Shaping a nanobody against a Flavobacterium DUF3887 protein

The binder covers a surface of the Flavobacterium DUF3887 domain-containing protein where helices lie beside a strand. The helices offer methionine, leucine and aspartate side chains, and the strand offers backbone for hydrogen bonding.

Target sequence: MKKIFYFFTVVLFVSCQFNGTNVNEESKKGEAEKVAEVLYTDIAKQDFKKAEMLFGDKFFEVTTREDLQKMFTMLNEKLGNYKSRKLANWQTTSTVGTNPATNYVLVYTVEYDKFSAEEKIILSKVDDDIKILGYNVNSKAFLN

Starting nanobody (VHH): EVQLVESGGGLVQAGGSLRLSCVASGIYFFFLVEAWYRQPPGNERDWVATIRLSGTNYADSVKGRFTVSRDNAKNTLYLQMNSLEPEDTATYYCWDAQNNIWGQGTLVTVSS

Backbone model:
Amino acid sequence: MKKIFYFFTVVLFVSCQFNGTNVNEESKKGEAEKVAEVLYTDIAKQDFKKAEMLFGDKFFEVTTREDLQKMFTMLNEKLGNYKSRKLANWQTTSTVGTNPATNYVLVYTVEYDKFSAEEKIILSKVDDDIKILGYNVNSKAFLN
Amino acid sequence: EVQLVESGGGLVQAGGSLRLSCVASGIYFFFLVEAWYRQPPGNERDWVATIRLSGTNYADSVKGRFTVSRDNAKNTLYLQMNSLEPEDTATYYCWDAQNNIWGQGTLVTVSS
Repeated sequence: MKKIFYFFTVVLFVSCQFNGTNVNEESKKGEAEKVAEVLYTDIAKQDFKKAEMLFGDKFFEVTTREDLQKMFTMLNEKLGNYKSRKLANWQTTSTVGTNPATNYVLVYTVEYDKFSAEEKIILSKVDDDIKILGYNVNSKAFLN
Repeated sequence: EVQLVESGGGLVQAGGSLRLSCVASGIYFFFLVEAWYRQPPGNERDWVATIRLSGTNYADSVKGRFTVSRDNAKNTLYLQMNSLEPEDTATYYCWDAQNNIWGQGTLVTVSS
């Protein structure tokens, strides 16, 4: 009878932290879309002070809170009341390792009472919070 | 994608005037914060002026001589430059701060 001895070699793998980049993960898209849902809910209610709370400090490095409030008011005047949105495009980028970071881009086609718009939302994860760092609105309404 | 295109640069004598334009092409953009920067030969980009919904701001070196404005119908940012001095010689860039998008620049040369 041959006795088979399995040598259990305990290999201590030194866990090497590998920095990597993951792109376009569906779970990251979902995280960003939850923030967009709150944004458009607040816009639909014309609760622009509540909508402002979704915007991060980096957005306010170049834009004042007064400018953002004026933006929301002027957009509501020119576009009308929010109706619906459809996700037209998206991109996410996540880095892992010692300095993890997640960045999000969402592009919606948005229907309002008076016009449609293409709206781009740029977000980043800051600590455990996802904040808006950029918000762009493109519409024929601005040609008036 | 958004592209910014500056124009209106050229050679002008000291004391003269130029108006620069920056056109955002390919979209009907609702601006939030836009700026003019300039890069003198061999130097870094320097801030010139900012326009936002709440108003305008200028670098001390251009106050009273330069005026930033916007024509939303044409999606065009302007920089009116008066009383030009040789130190105003630079490549001038427009910048969309929200998206961090730069134009390719327009050269302004002020001869003494």

Residues are numbered sequentially along each chain, not by an antibody scheme. All structures and binding outcomes here are computed, and none has been checked by experiment. Each trial is built on and compared with the current lead, initially the starting nanobody.

1. Would p.Ser54Pro in CDR2 hurt how this binder sticks to the target? Prediction: Yes, it is expected to hurt. Ser54 hydrogen-bonds to target Asp67 through both backbone and side chain, whereas the variant cannot be placed reliably. Proline lacks both a hydroxyl and a backbone NH, which probably explains the loss.

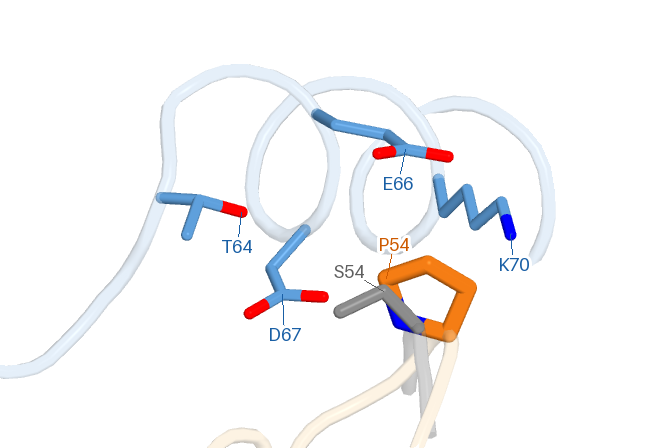
The p.Ser54Pro variant is laid onto the lead's pose, with the old side chain gray, the new one orange, and target Thr64, Glu66, Asp67 and Lys70 blue. Dashes in these pictures mark polar contacts in a single prediction; the text counts only contacts that most of the models share.

2. Could p.Gln98Leu in CDR3 give the binder a tighter hold? Prediction: No, a looser hold. Gln98 hydrogen-bonds to the backbone of target Tyr135. A leucine side chain cannot do so, which may be why no dependable complex emerges.

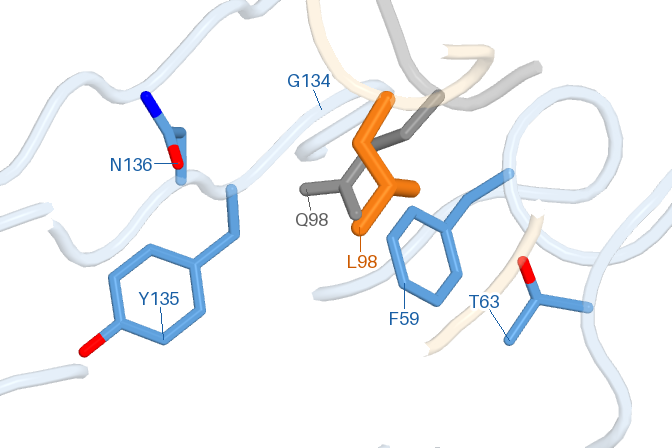
The p.Gln98Leu swap appears beside target Phe59, Tyr135 and Asn136.

3. What do p.Leu32Asn in CDR1 and p.Leu53Tyr in CDR2 do to affinity? Prediction: They lower it. Leu32 rests against target Thr63, Asp67 and Met71, and binder Leu53 against target Lys70, Met71 and Met74. The variant's position is uncertain. Either polar asparagine or bulky tyrosine could suit these methionines poorly.

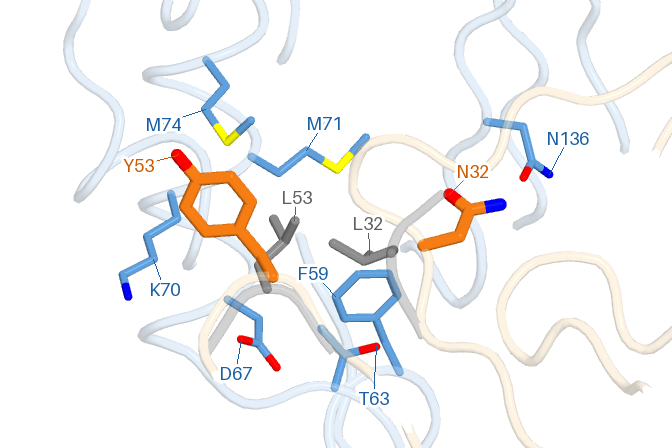
Overlaid on the lead's pose, p.Leu32Asn and p.Leu53Tyr appear with target Thr63, Met71 and Met74.

4. Is p.Leu32Asn with p.Val33Ile affinity-enhancing, affinity-reducing or affinity-neutral? Prediction: Affinity-reducing. Both original CDR1 residues touch target Thr63, and their replacements have no trustworthy placement. A second setback involving Asn32 casts suspicion on it, though neither trial isolates it.

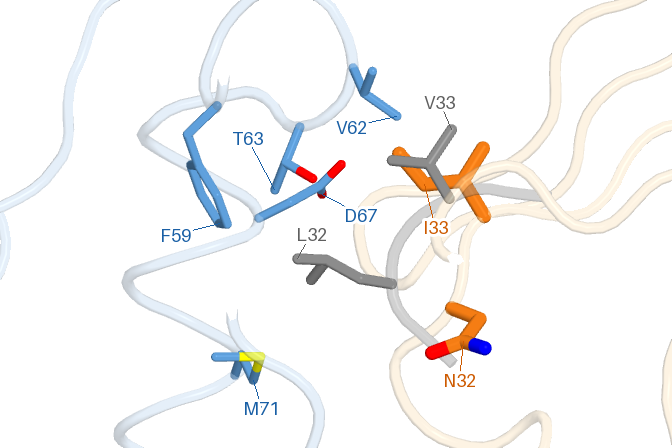
The p.Leu32Asn and p.Val33Ile swaps appear with target Thr63, Asp67 and Met71.

5. What is the verdict on p.Arg52Asn in CDR2? Prediction: Detrimental. Arg52 forms a salt bridge with target Asp67 and hydrogen-bonds to the backbone of target Val62. The variant has no clear binding mode, plausibly because asparagine lacks arginine's charge and reach.

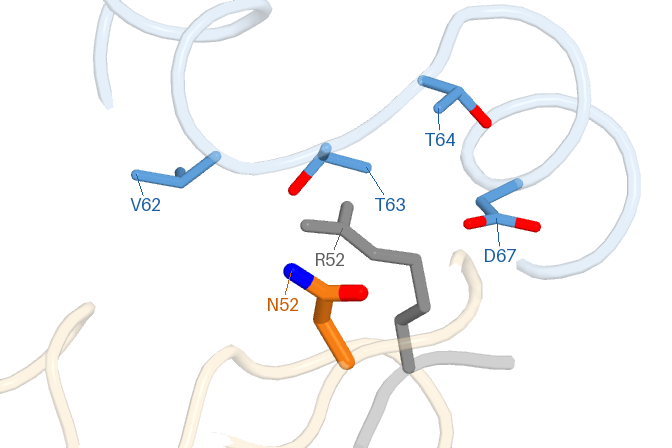
The p.Arg52Asn swap is shown near target Val62 and Asp67.

6. Does binding drop with p.Leu32Ile and p.Leu53Tyr? Prediction: Yes, it drops. Both leucines lean on target Met71, and the variant's contacts cannot be read with confidence. Isoleucine keeps position 32 hydrophobic, so its different branching, the tyrosine's bulk or both may be responsible.

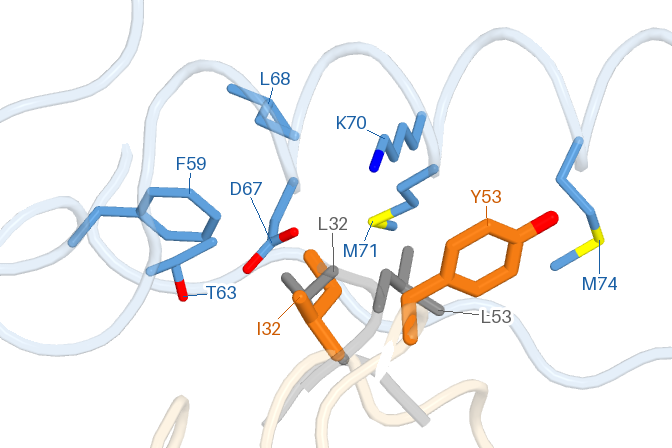
The p.Leu32Ile and p.Leu53Tyr swaps appear with target Asp67, Lys70 and Met71.

7. Would p.Ile27Phe in CDR1 hurt binding? Prediction: No, likely no real effect. Ile27 lies against target Asn138, which phenylalanine only grazes, suggesting that this contact contributes little. The starting nanobody remains the current lead.

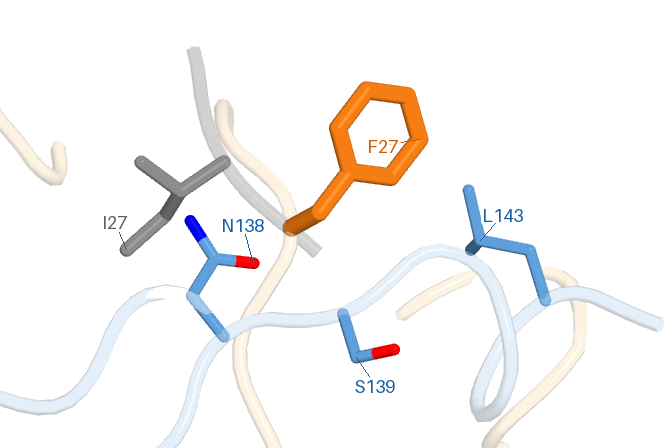
The p.Ile27Phe swap is shown with target Asn138, Ser139 and Leu143.

8. Could p.Tyr28Ile and p.Leu32Met, both in CDR1, tighten the hold? Prediction: Yes, a tighter hold, and both enter the current lead. Ile28 keeps the backbone hydrogen bond to target Ser139 and the contact with Leu143, while trading Lys140 for hydrophobic Phe142. Met32 retains leucine's partners and adds target Phe59 and Leu68, perhaps because its unbranched chain reaches farther. Binder Leu53 loses target Met74. Neither swap can be credited alone.

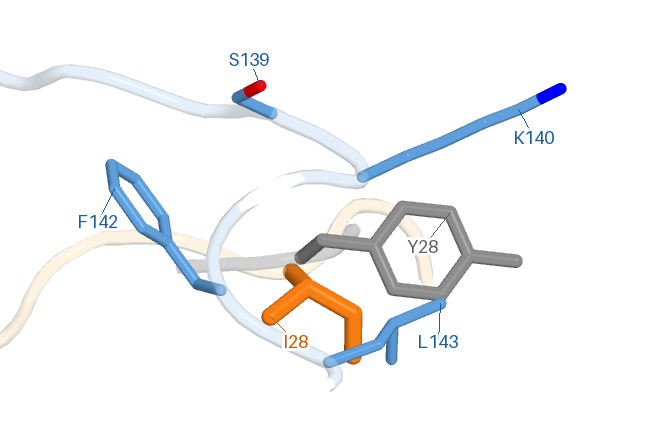
The p.Tyr28Ile swap appears with target Ser139, Lys140, Phe142 and Leu143.

9. What do p.Phe29Tyr in CDR1 and p.Leu53Trp do to affinity? Prediction: They lower it sharply. Phe29 only brushes target Val137, Asn138 and Phe142, while binder Leu53 sits against target Asp67, Lys70 and Met71. No convincing complex results. Tryptophan may crowd the helix, but the tyrosine could also contribute.

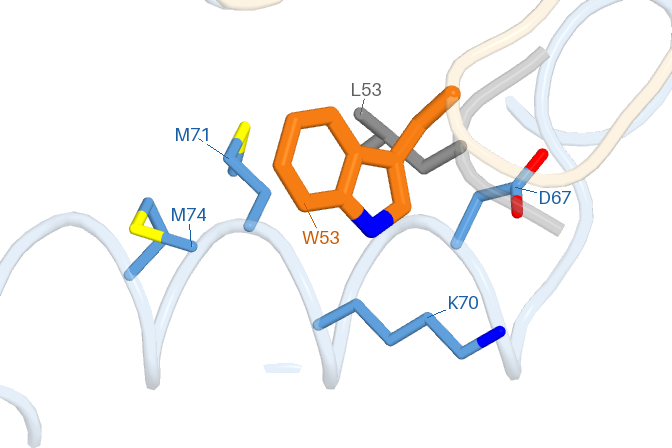
The p.Leu53Trp swap appears with target Asp67, Lys70, Met71 and Met74.

10. How would you categorise the effect of p.Phe29Gln on affinity? Prediction: Affinity-enhancing, so it joins the current lead. Phenylalanine's glancing contacts give way to glutamine resting on target Asn136. A flexible polar side chain seems to suit this asparagine-bearing strand better than an aromatic ring does.

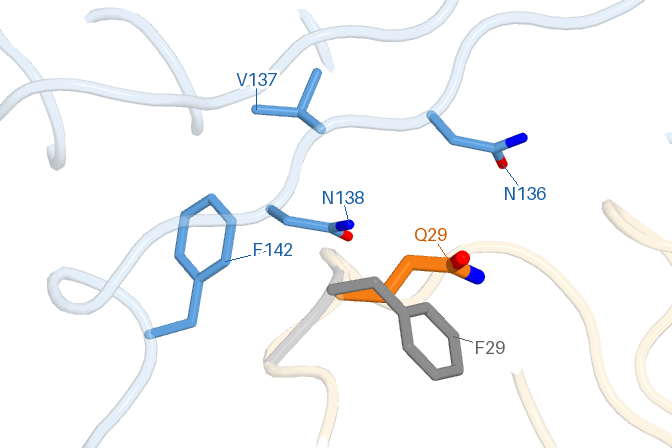
The p.Phe29Gln swap is shown with target Asn136, Val137, Asn138 and Phe142.

11. What is the verdict on p.Phe30Leu in CDR1 with p.Arg52Leu? Prediction: Strongly detrimental. Phe30 nestles among target Met71, Met74, Leu75 and Phe142, and its backbone hydrogen-bonds to that of Val137. The variant's placement is unreliable. Losing the salt bridge to target Asp67 is a likely factor, given trial 5, but the share due to Leu30 is unknown.

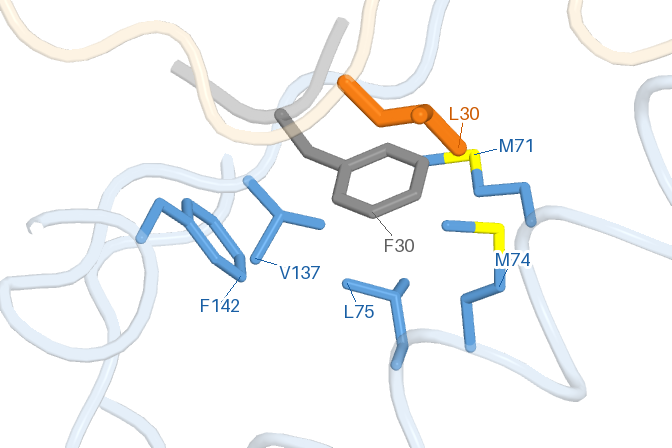
Overlaid on the lead's pose, p.Phe30Leu appears with target Met71, Met74, Leu75 and Phe142.

12. Does binding drop with p.Ile28Thr? Prediction: No, it holds steady. Threonine keeps the backbone bond to target Ser139 and the contact with Leu143, but gives up packing against Ser139 and Phe142. Binder Gln29 gains a backbone hydrogen bond to target Asn138, which may compensate. The current lead keeps Ile28.

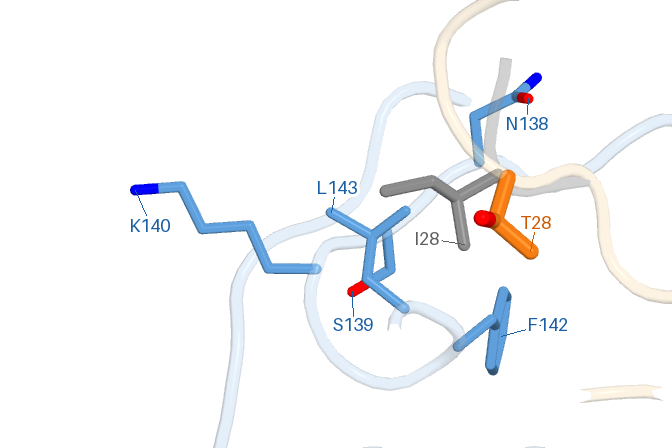
The p.Ile28Thr swap appears with target Asn138, Ser139, Phe142 and Leu143.

13. Would p.Gln98Thr hurt how the binder sticks? Prediction: Yes, it should hurt, so Gln98 stays. In the current lead, Gln98 hydrogen-bonds to target Asn136, which threonine scarcely reaches. Together with trial 2, this suggests that the position needs length as well as polarity.

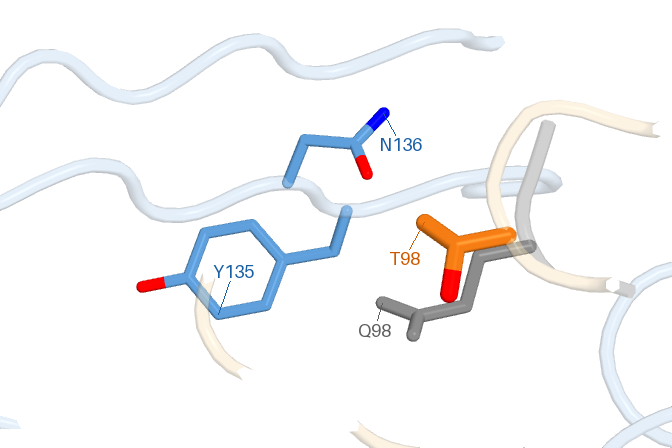
The p.Gln98Thr swap is shown beside target Tyr135 and Asn136.

14. Could p.Gln29Phe with p.Leu53Gln give a tighter hold? Prediction: No, a far looser one. Gln29 meets target Asn136 and binder Leu53 meets target Asp67, Lys70 and Met71, but the variant has no credible fit. The first swap reverses the gain of trial 10, and the second may add to the damage by making a hydrophobic contact polar.

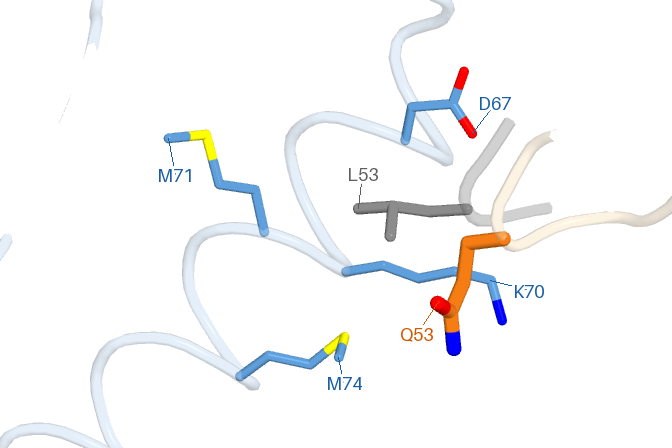
Overlaid on the lead's pose, p.Leu53Gln appears with target Asp67, Lys70 and Met71.

15. What do p.Phe30Val in CDR1 and p.Ala97Pro in CDR3 do to affinity? Prediction: They raise it, and both are kept. Val30 still touches target Met71, Met74 and Phe142, but loses Leu75 and the backbone bond to Val137. Pro97 settles against target Val62, which alanine only skims. Elsewhere, binder Ile28 gains a backbone hydrogen bond to target Asn138, and binder Met32 regains target Phe59 and Leu68, contacts that have lapsed since trial 8. Binder Ile27 and Leu53 lose target Asn138 and Asp67, respectively. The loops may be reseating more favorably, though the two swaps' effects cannot be separated.

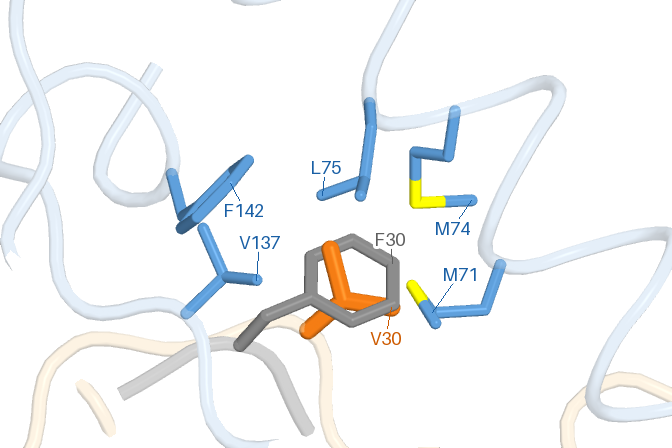
The p.Phe30Val swap appears with target Met71, Met74, Leu75, Val137 and Phe142.

The best design carries p.Tyr28Ile, p.Phe29Gln, p.Phe30Val, p.Leu32Met and p.Ala97Pro. Its interface is modelled with confidence, and it is predicted to bind far better than the starting nanobody.

Final sequence: EVQLVESGGGLVQAGGSLRLSCVASGIIQVFMVEAWYRQPPGNERDWVATIRLSGTNYADSVKGRFTVSRDNAKNTLYLQMNSLEPEDTATYYCWDPQNNIWGQGTLVTVSS

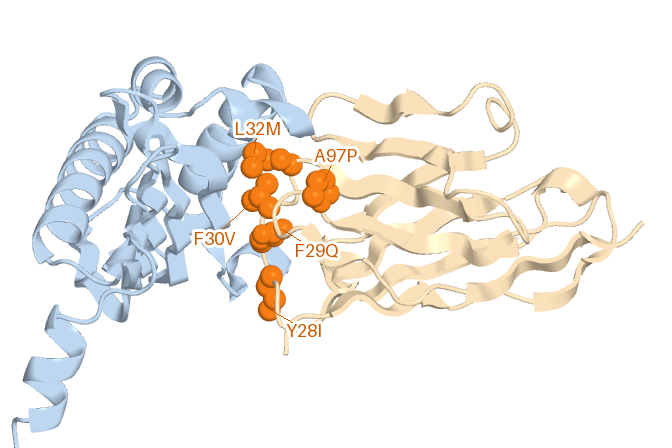
The final complex shows the target in pale blue and the binder in pale orange, with side chains that differ from the start as orange spheres.

On this target, the predictions favor a polar anchor beside hydrophobic packing. Binder Arg52 and Ser54 supply the anchor, offering target Asp67 a long, positively charged side chain and a small hydrogen-bond donor. Binder Val30, Met32 and Leu53 gather nonaromatic hydrophobic side chains around target Met71, while binder Pro97 covers target Val62. The support for these four comes only from paired swaps.

Along the strand and the loop after it, binder position 28 bonds to target Ser139 through its backbone and accepts isoleucine or threonine. Glutamine is favored at binder positions 29 and 98, although in the final model it is binder Asn99 that hydrogen-bonds to target Asn136.

The predictions argue against removing the charge at binder position 52, placing proline at 54, returning an aromatic ring to 29, or using leucine or threonine at 98. Asparagine at 32 and aromatic or polar replacements at 53 also look unfavorable, with less certainty because none is tested alone.